Researcher: The target is an HTH marR-type domain-containing protein, with this sequence: MTSDPRPAAEAAAQLMTAMTRLRARLRTESAPDDRQWAWSQLTTLSRIVKEGPATASELAQAEHVRRQSMAETLVALRTAGLVSTTKDPSDGRKTLIHATSEGRALIETIPAARVAWLGGAIEAQLRADECETLLKAAAIMNRIADIDI
The starting design is a 94-residue minibinder: SKKMTKAESAEEFTKGMAVLDRAADKMEAQAKKVAKGEKVISWEALFKLLVKKVKAAGLSPENTAFGIQQTPVLIEFYQEEAKRLKKELEAAAQ

Modelled complex:
Amino acid sequence: MTSDPRPAAEAAAQLMTAMTRLRARLRTESAPDDRQWAWSQLTTLSRIVKEGPATASELAQAEHVRRQSMAETLVALRTAGLVSTTKDPSDGRKTLIHATSEGRALIETIPAARVAWLGGAIEAQLRADECETLLKAAAIMNRIADIDI
Amino acid sequence: SKKMTKAESAEEFTKGMAVLDRAADKMEAQAKKVAKGEKVISWEALFKLLVKKVKAAGLSPENTAFGIQQTPVLIEFYQEEAKRLKKELEAAAQ
């Protein structure tokens, strides 16, 4: 008789909080050198690696930052040898930002470190039935992500 | 009342996450400074500053409310991170 008419609201709130905390923890579990990079620098590099060359203006728009903030990010990445530039063949006044082989390697390393930490945490903290429950929860989260409302 | 398209909703979500990511960058930098014993503003002052930035970010009302709601969750996380980092630095110094 006593079901709460708001279990969906409770689930949504607790899920969002848990996701925020887990995402923050995954940010901290990069390799020591990776922890010297701001999150925004890593998301910018990841975008260039995954989506290919782009201008600074395109990257600023995609990352929702001011152009000057993106310019500072790109200077840091270029100084570290993680990106390089060329002239845009369709407009010689535009500069395209490319990931270098070092930049690609860095982006491949960070996800592996986070997966390794998460897998280790699951192994250390969860019983087999809890791990199975987590897999079912992940499947449900994927179904929610696919809802067309 | 106007319903957002799928593309507009996705762009709005990405914009909101970028705001929270920038806030998290500042909190992480503060946690590192606190762990090293460097002088910083209080966590309360940082919280108030970041809430102002979320409010000023040009997000929808719903995403602004979400960002404000999640800011104390992140602050608490990074306060604990500062304690963990301090213990690690102290152990490494022995």
Where do they meet?

Modeller: Binder helix 1 lies against target R23 and R27, the stretch from R35 to S40, and a loop carrying H64 and V65. Binder helix 3 runs along the target's helical surface from M16 to R27. The structures and outcomes here all come from computation, and none is a laboratory measurement.

Researcher: The first trial is K32H, in helix 1, where the lysine hydrogen-bonds to the backbone of target R35. In what direction, if any, would it move binding?

Modeller: Predicted binding stays about where it is. The histidine cannot be placed reliably, so its contacts are unknown. The working design, meaning the best so far, keeps K32.

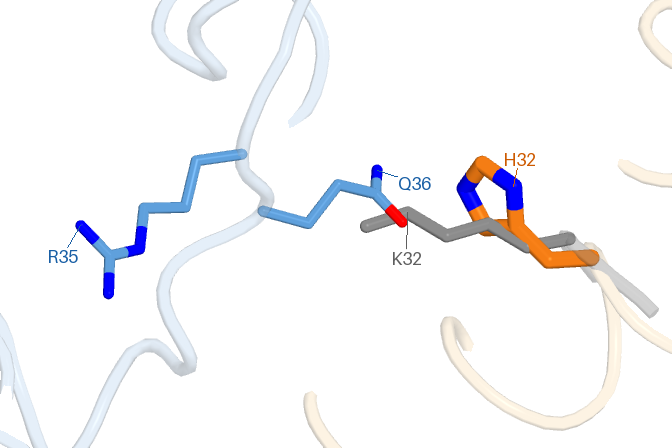
K32H near target R35 and Q36, with the old side chain in gray, the new one in orange and target residues in blue. These views use one predicted model apiece and draw its polar contacts as dashes; some don't hold up in repeat predictions, and the text doesn't count them.

Researcher: Binder E28, also in helix 1, forms a salt bridge with target R27. Does E28D tend to improve or spoil binding?

Modeller: It seems to do neither in the prediction. Aspartate is one carbon shorter and makes no lasting contact, which suggests the bridge contributes little here. The working design is unchanged.

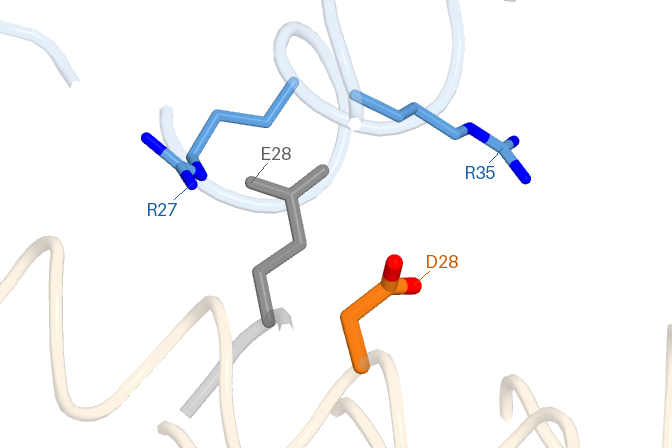
E28D with target R27 and R35.

Researcher: Assume E11N is introduced in helix 1, where the glutamate only grazes target H64. Is binding predicted to drop?

Modeller: No, it is predicted to stay roughly level. The asparagine's position is uncertain, but there was probably little contact to lose. E11 stays.

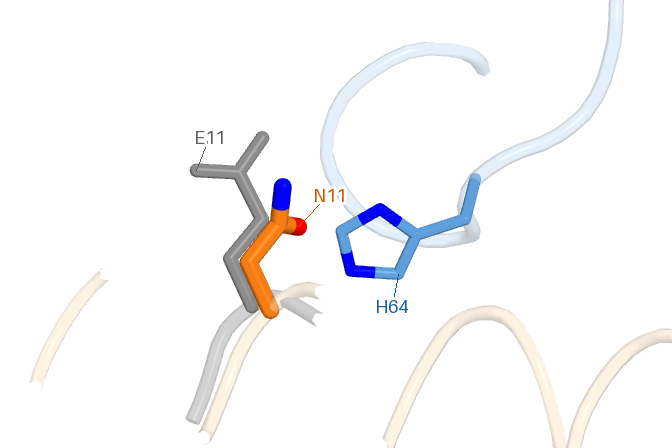
E11N with target H64.

Researcher: In helix 3, binder Y78 rests on target A24 and hydrogen-bonds to target R27. How does Y78E change binding?

Modeller: It erodes predicted binding. There is no dependable placement for the glutamate, though losing the ring's packing is a plausible cause. Nearby arginines apparently do not make every position suitable for an acid. Y78 is retained.

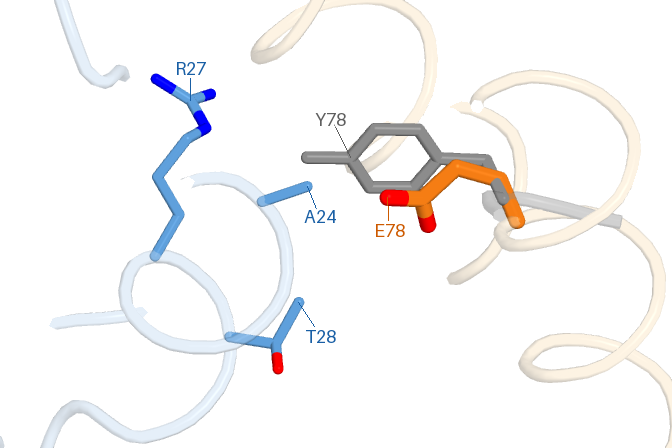
Y78E, laid onto the earlier design's pose, with target A24, R27 and T28.

Researcher: Binder A24, in helix 1, just brushes target R27, the salt-bridge partner of binder E28. Which way would A24E/E28D move binding?

Modeller: Sharply upward, in the prediction. Binder E24 forms salt bridges with target R23 and R27 and lies against the latter, while binder D28 skims target T28. Binder V73 loses its packing on target T20, and binder Y78 its hydrogen bond to target R27.

Since E28D alone changed little, the likely source of the gain is an acid that reaches both arginines, although the mutations may cooperate. Both enter the working design.

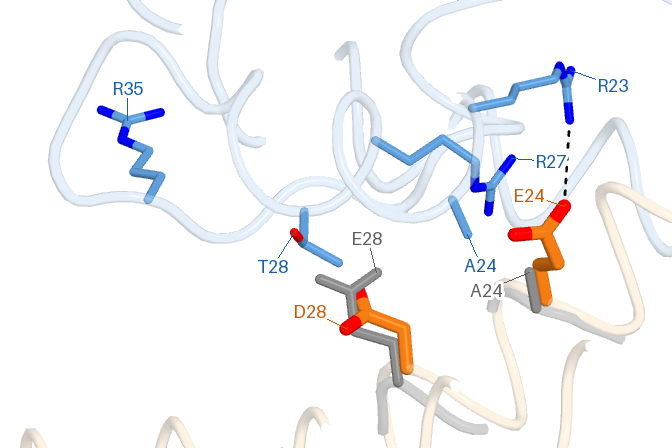
A24E/E28D with target R23, A24, R27, T28 and R35.

Researcher: Binder E81, in helix 3, sits against target T28. Does E81D help or hurt?

Modeller: It is predicted to help. Aspartate keeps that contact and adds a salt bridge with target R35, while binder D25 gains packing against target S40. The shorter side chain may hold the same charge in a more useful place. E81D is carried forward.

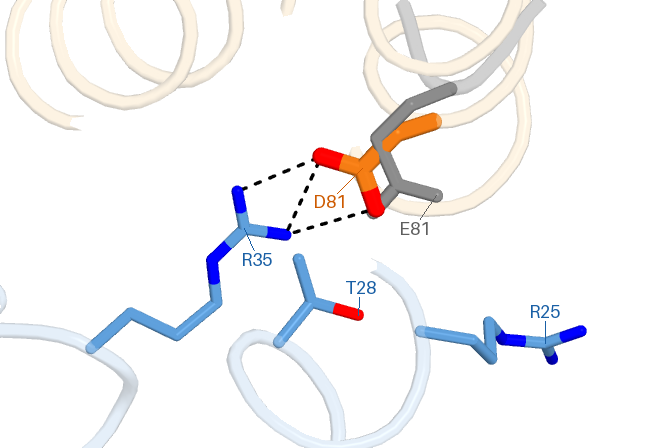
E81D with target R25, T28 and R35.

Researcher: Suppose A18K goes into helix 1, where the alanine scarcely reaches target E63 and H64. Is binding expected to fall?

Modeller: No, it is expected to rise. Lysine packs against both and forms a salt bridge with target E63. That seems to outweigh its closeness to the positive target R47 and the loss of the bridges from binder E24 to target R23 and binder D25 to target R27. A18K joins the working design.

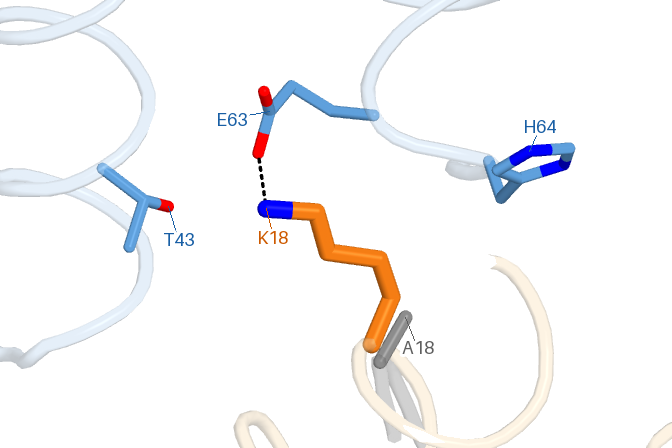
A18K with target T43, E63 and H64.

Researcher: In helix 1, binder D25 now nestles against target A38 and W39, hydrogen-bonding to the backbone of W39 and S40 and to the S40 side chain. Binder D28 now pairs with target R35. What does D25L/D28N do?

Modeller: It severely weakens predicted binding. The binder shifts, with L25 lying against target Q36 and A38 without those hydrogen bonds, and N28 touching target R35 without a salt bridge. Some new contacts form, but binder K15 and K18 lose their packing on target H64 and E63, respectively. Leucine's side chain cannot hydrogen-bond, which is a plausible cause, but this trial cannot separate the mutations. Neither is kept.

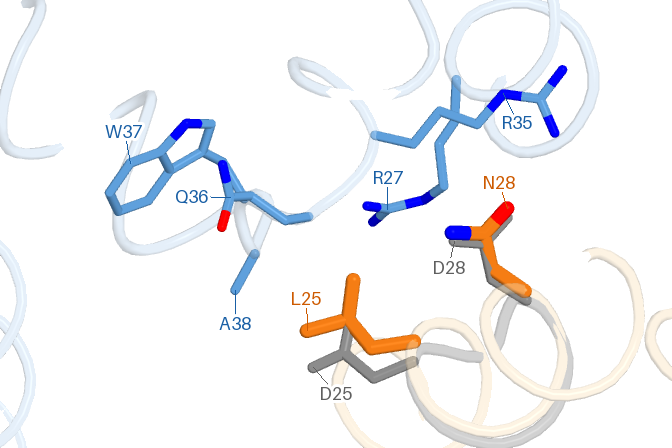
D25L/D28N, with the old binder laid onto the new pose, beside target R27, R35, Q36, W37 and A38.

Researcher: Binder F77, in helix 3, leans on target A24 and R25. In what direction would F77W take binding?

Modeller: Downward, as modelled. Tryptophan keeps those contacts and reaches target R21 and T28 too, while binder E24 and D25 regain their bridges to target R23 and R27. These contacts do not explain the decline. F77 stays.

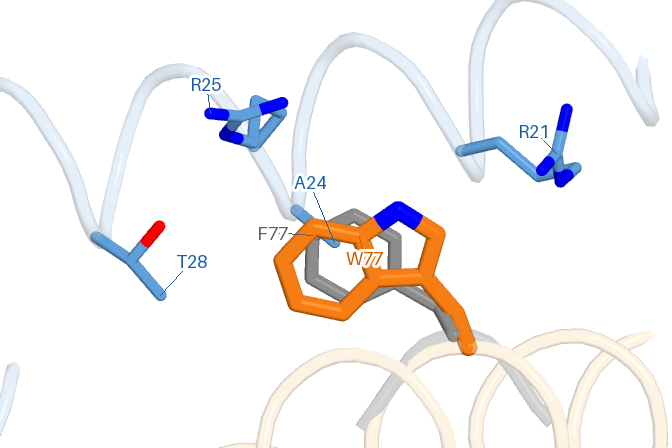
F77W with target R21, A24, R25 and T28.

Researcher: Would F77M, replacing that same ring against target A24 and R25, improve or spoil binding?

Modeller: It tends to spoil predicted binding. Methionine touches target R21, A24 and R25, and helix 3 gains packing elsewhere. Both replacements add contacts yet fare worse, so perhaps phenylalanine fits this surface better than either a larger ring or a flexible chain. The working design keeps it.

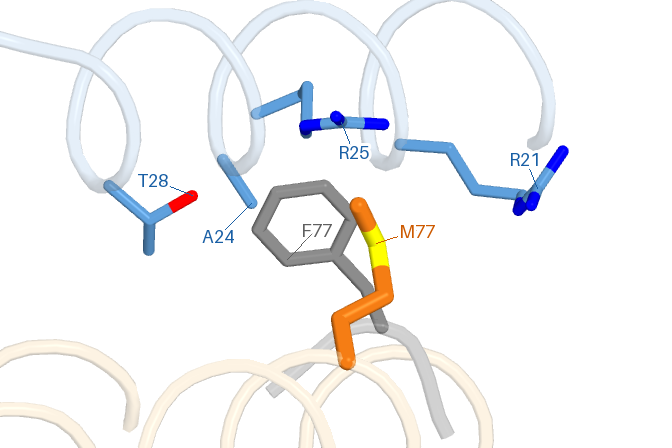
F77M with target R21, A24, R25 and T28.

Researcher: Take D25N/Q70N. Binder D25 hydrogen-bonds to target W39 and S40, and binder Q70, in helix 3, to target T20. Is binding predicted to drop?

Modeller: Yes, it is predicted to drop steeply. Binder N70 still bonds to target T20, but N25 bonds to target R27 instead of its old partners. Binder K15 and K18 again lose packing on target H64 and E63.

Target W39 and S40 lie at the start of a helix, where exposed backbone NH groups typically welcome a negative charge. Neutral asparagine may serve poorly there, though Q70N could share the blame. Both mutations are left out.

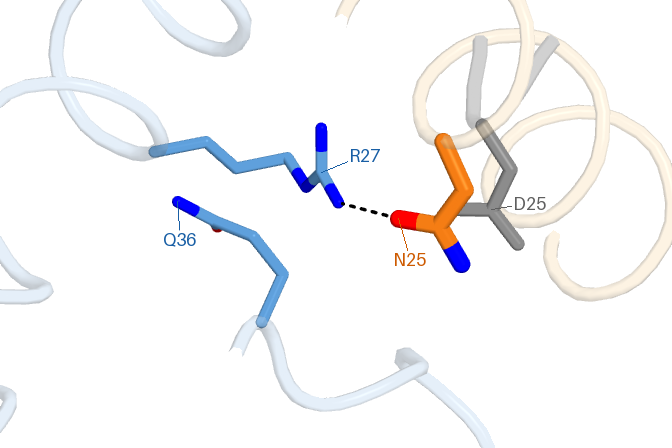
D25N, with the old binder laid onto the new pose, beside target R27 and Q36.

Researcher: Binder T14, in helix 1, has only glancing contact with target H64. How does T14I change binding?

Modeller: It leaves predicted binding much as it is. Isoleucine touches that histidine just as lightly, so its extra hydrophobicity probably has little to act on. T14 remains.

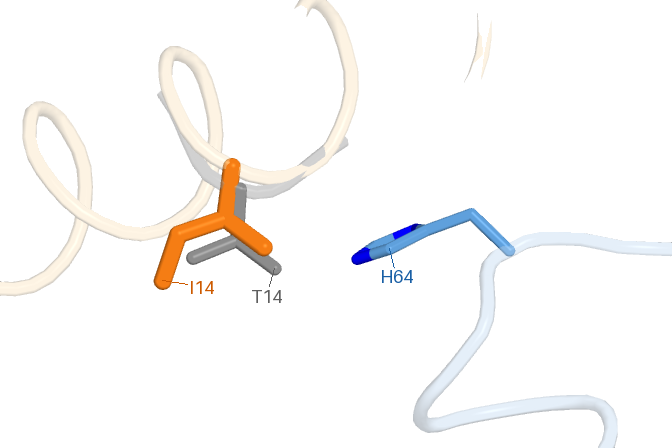
T14I with target H64.

Researcher: D25F alone replaces the aspartate held against target A38, W39 and S40. Which way would binding move?

Modeller: Far downward, by the prediction. The binder shifts, and F25 rests on target Q36 with none of the aspartate's hydrogen bonds. Binder E11 gains a salt bridge with target R66, but K15 and K18 lose packing as before. This trial isolates position 25, and supports the inference that the site needs a small, charged hydrogen-bond acceptor. D25 stays.

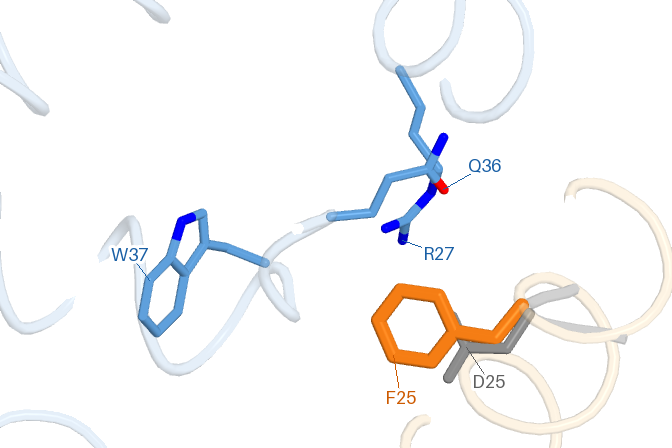
D25F, with the old binder laid onto the new pose, beside target R27, Q36 and W37.

Researcher: Binder K18 lies against target E63 and H64, pairing with E63 close to target R47. Is K18R likely to strengthen or weaken binding?

Modeller: It is predicted to strengthen it. Arginine keeps those contacts, still near the like charge, and also reaches target T43. Binder E24 regains its bridge to target R23, though binder E24 and K32 lose packing on target R27 and R35, respectively. The broader guanidinium group may fill this space better. The working design takes R18.

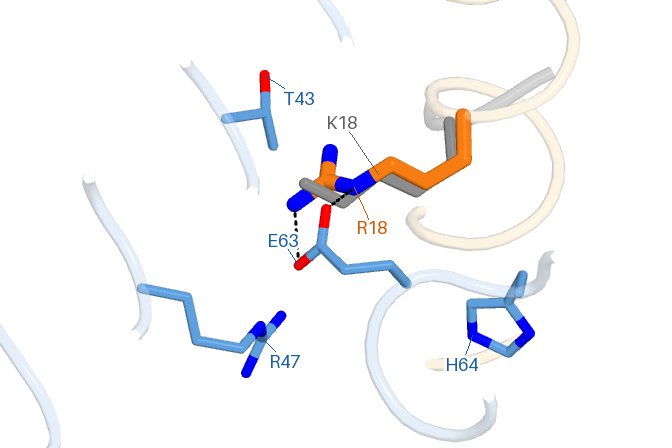
K18R with target T43, R47, E63 and H64.

Researcher: Assume K15N is made in helix 1, where the lysine lies along target H64. Would binding drop?

Modeller: Yes, predicted binding drops a long way. Asparagine still touches that histidine, but binder E11 loses its hydrogen bond to it, binder D21 its bridge to target R27, and binder D28 its packing on target W39. Other contacts form with target H64 and W39, so the size of the loss is not clearly explained. K15 is kept.

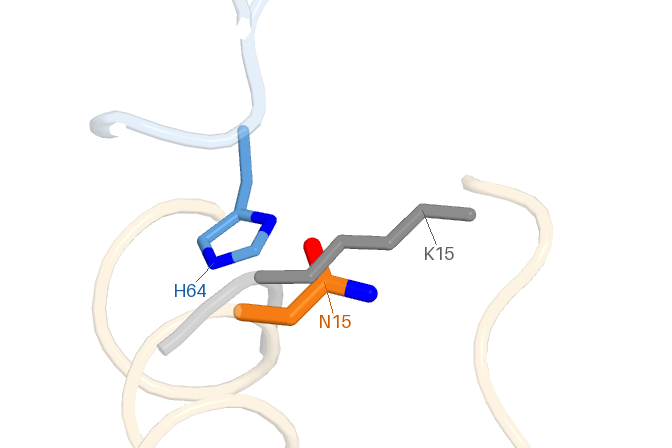
K15N with target H64.

Researcher: Which design comes out best overall?

Modeller: The one carrying A18R/A24E/E28D/E81D, which is predicted to bind far better than the start and has a confidently modelled interface. Its sequence is: SKKMTKAESAEEFTKGMRVLDRAEDKMDAQAKKVAKGEKVISWEALFKLLVKKVKAAGLSPENTAFGIQQTPVLIEFYQEDAKRLKKELEAAAQ

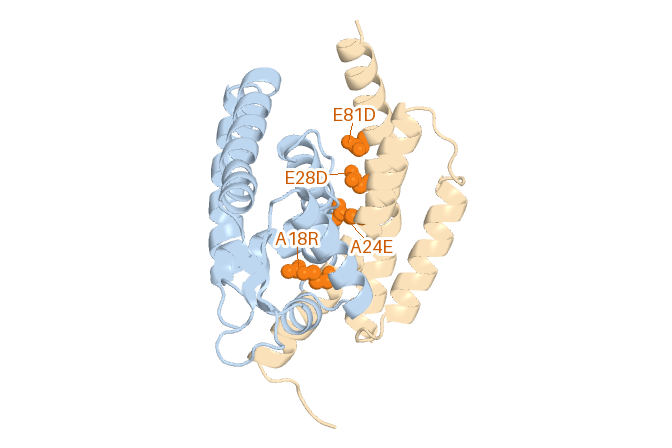
The whole final complex, with the target in pale blue, the binder in pale orange and side chains that differ from the start as orange spheres.

Researcher: What does this target want from a binder?

Modeller: The predictions favor well-placed acids facing its arginines: binder D21 and E24 against target R23 and R27, and binder D28 and D81 against target R35. They strongly favor aspartate at binder position 25, hydrogen-bonded to target W39 and S40. Around target E63 and H64 they prefer long, positive side chains, with arginine at binder position 18 and lysine at 15.

On helix 3 they favor keeping the aromatic F77 and Y78. Binder F66, Q70, V73 and L74 also line the interface, as do M17 and R22 on helix 1, though no trial isolates their contributions. Positions 11, 14 and 32 tolerate the mutations tried.

The changes to avoid, on these predictions, are a neutral or hydrophobic replacement for D25, asparagine at 15, glutamate at 78, and tryptophan or methionine at 77, even where they add contacts.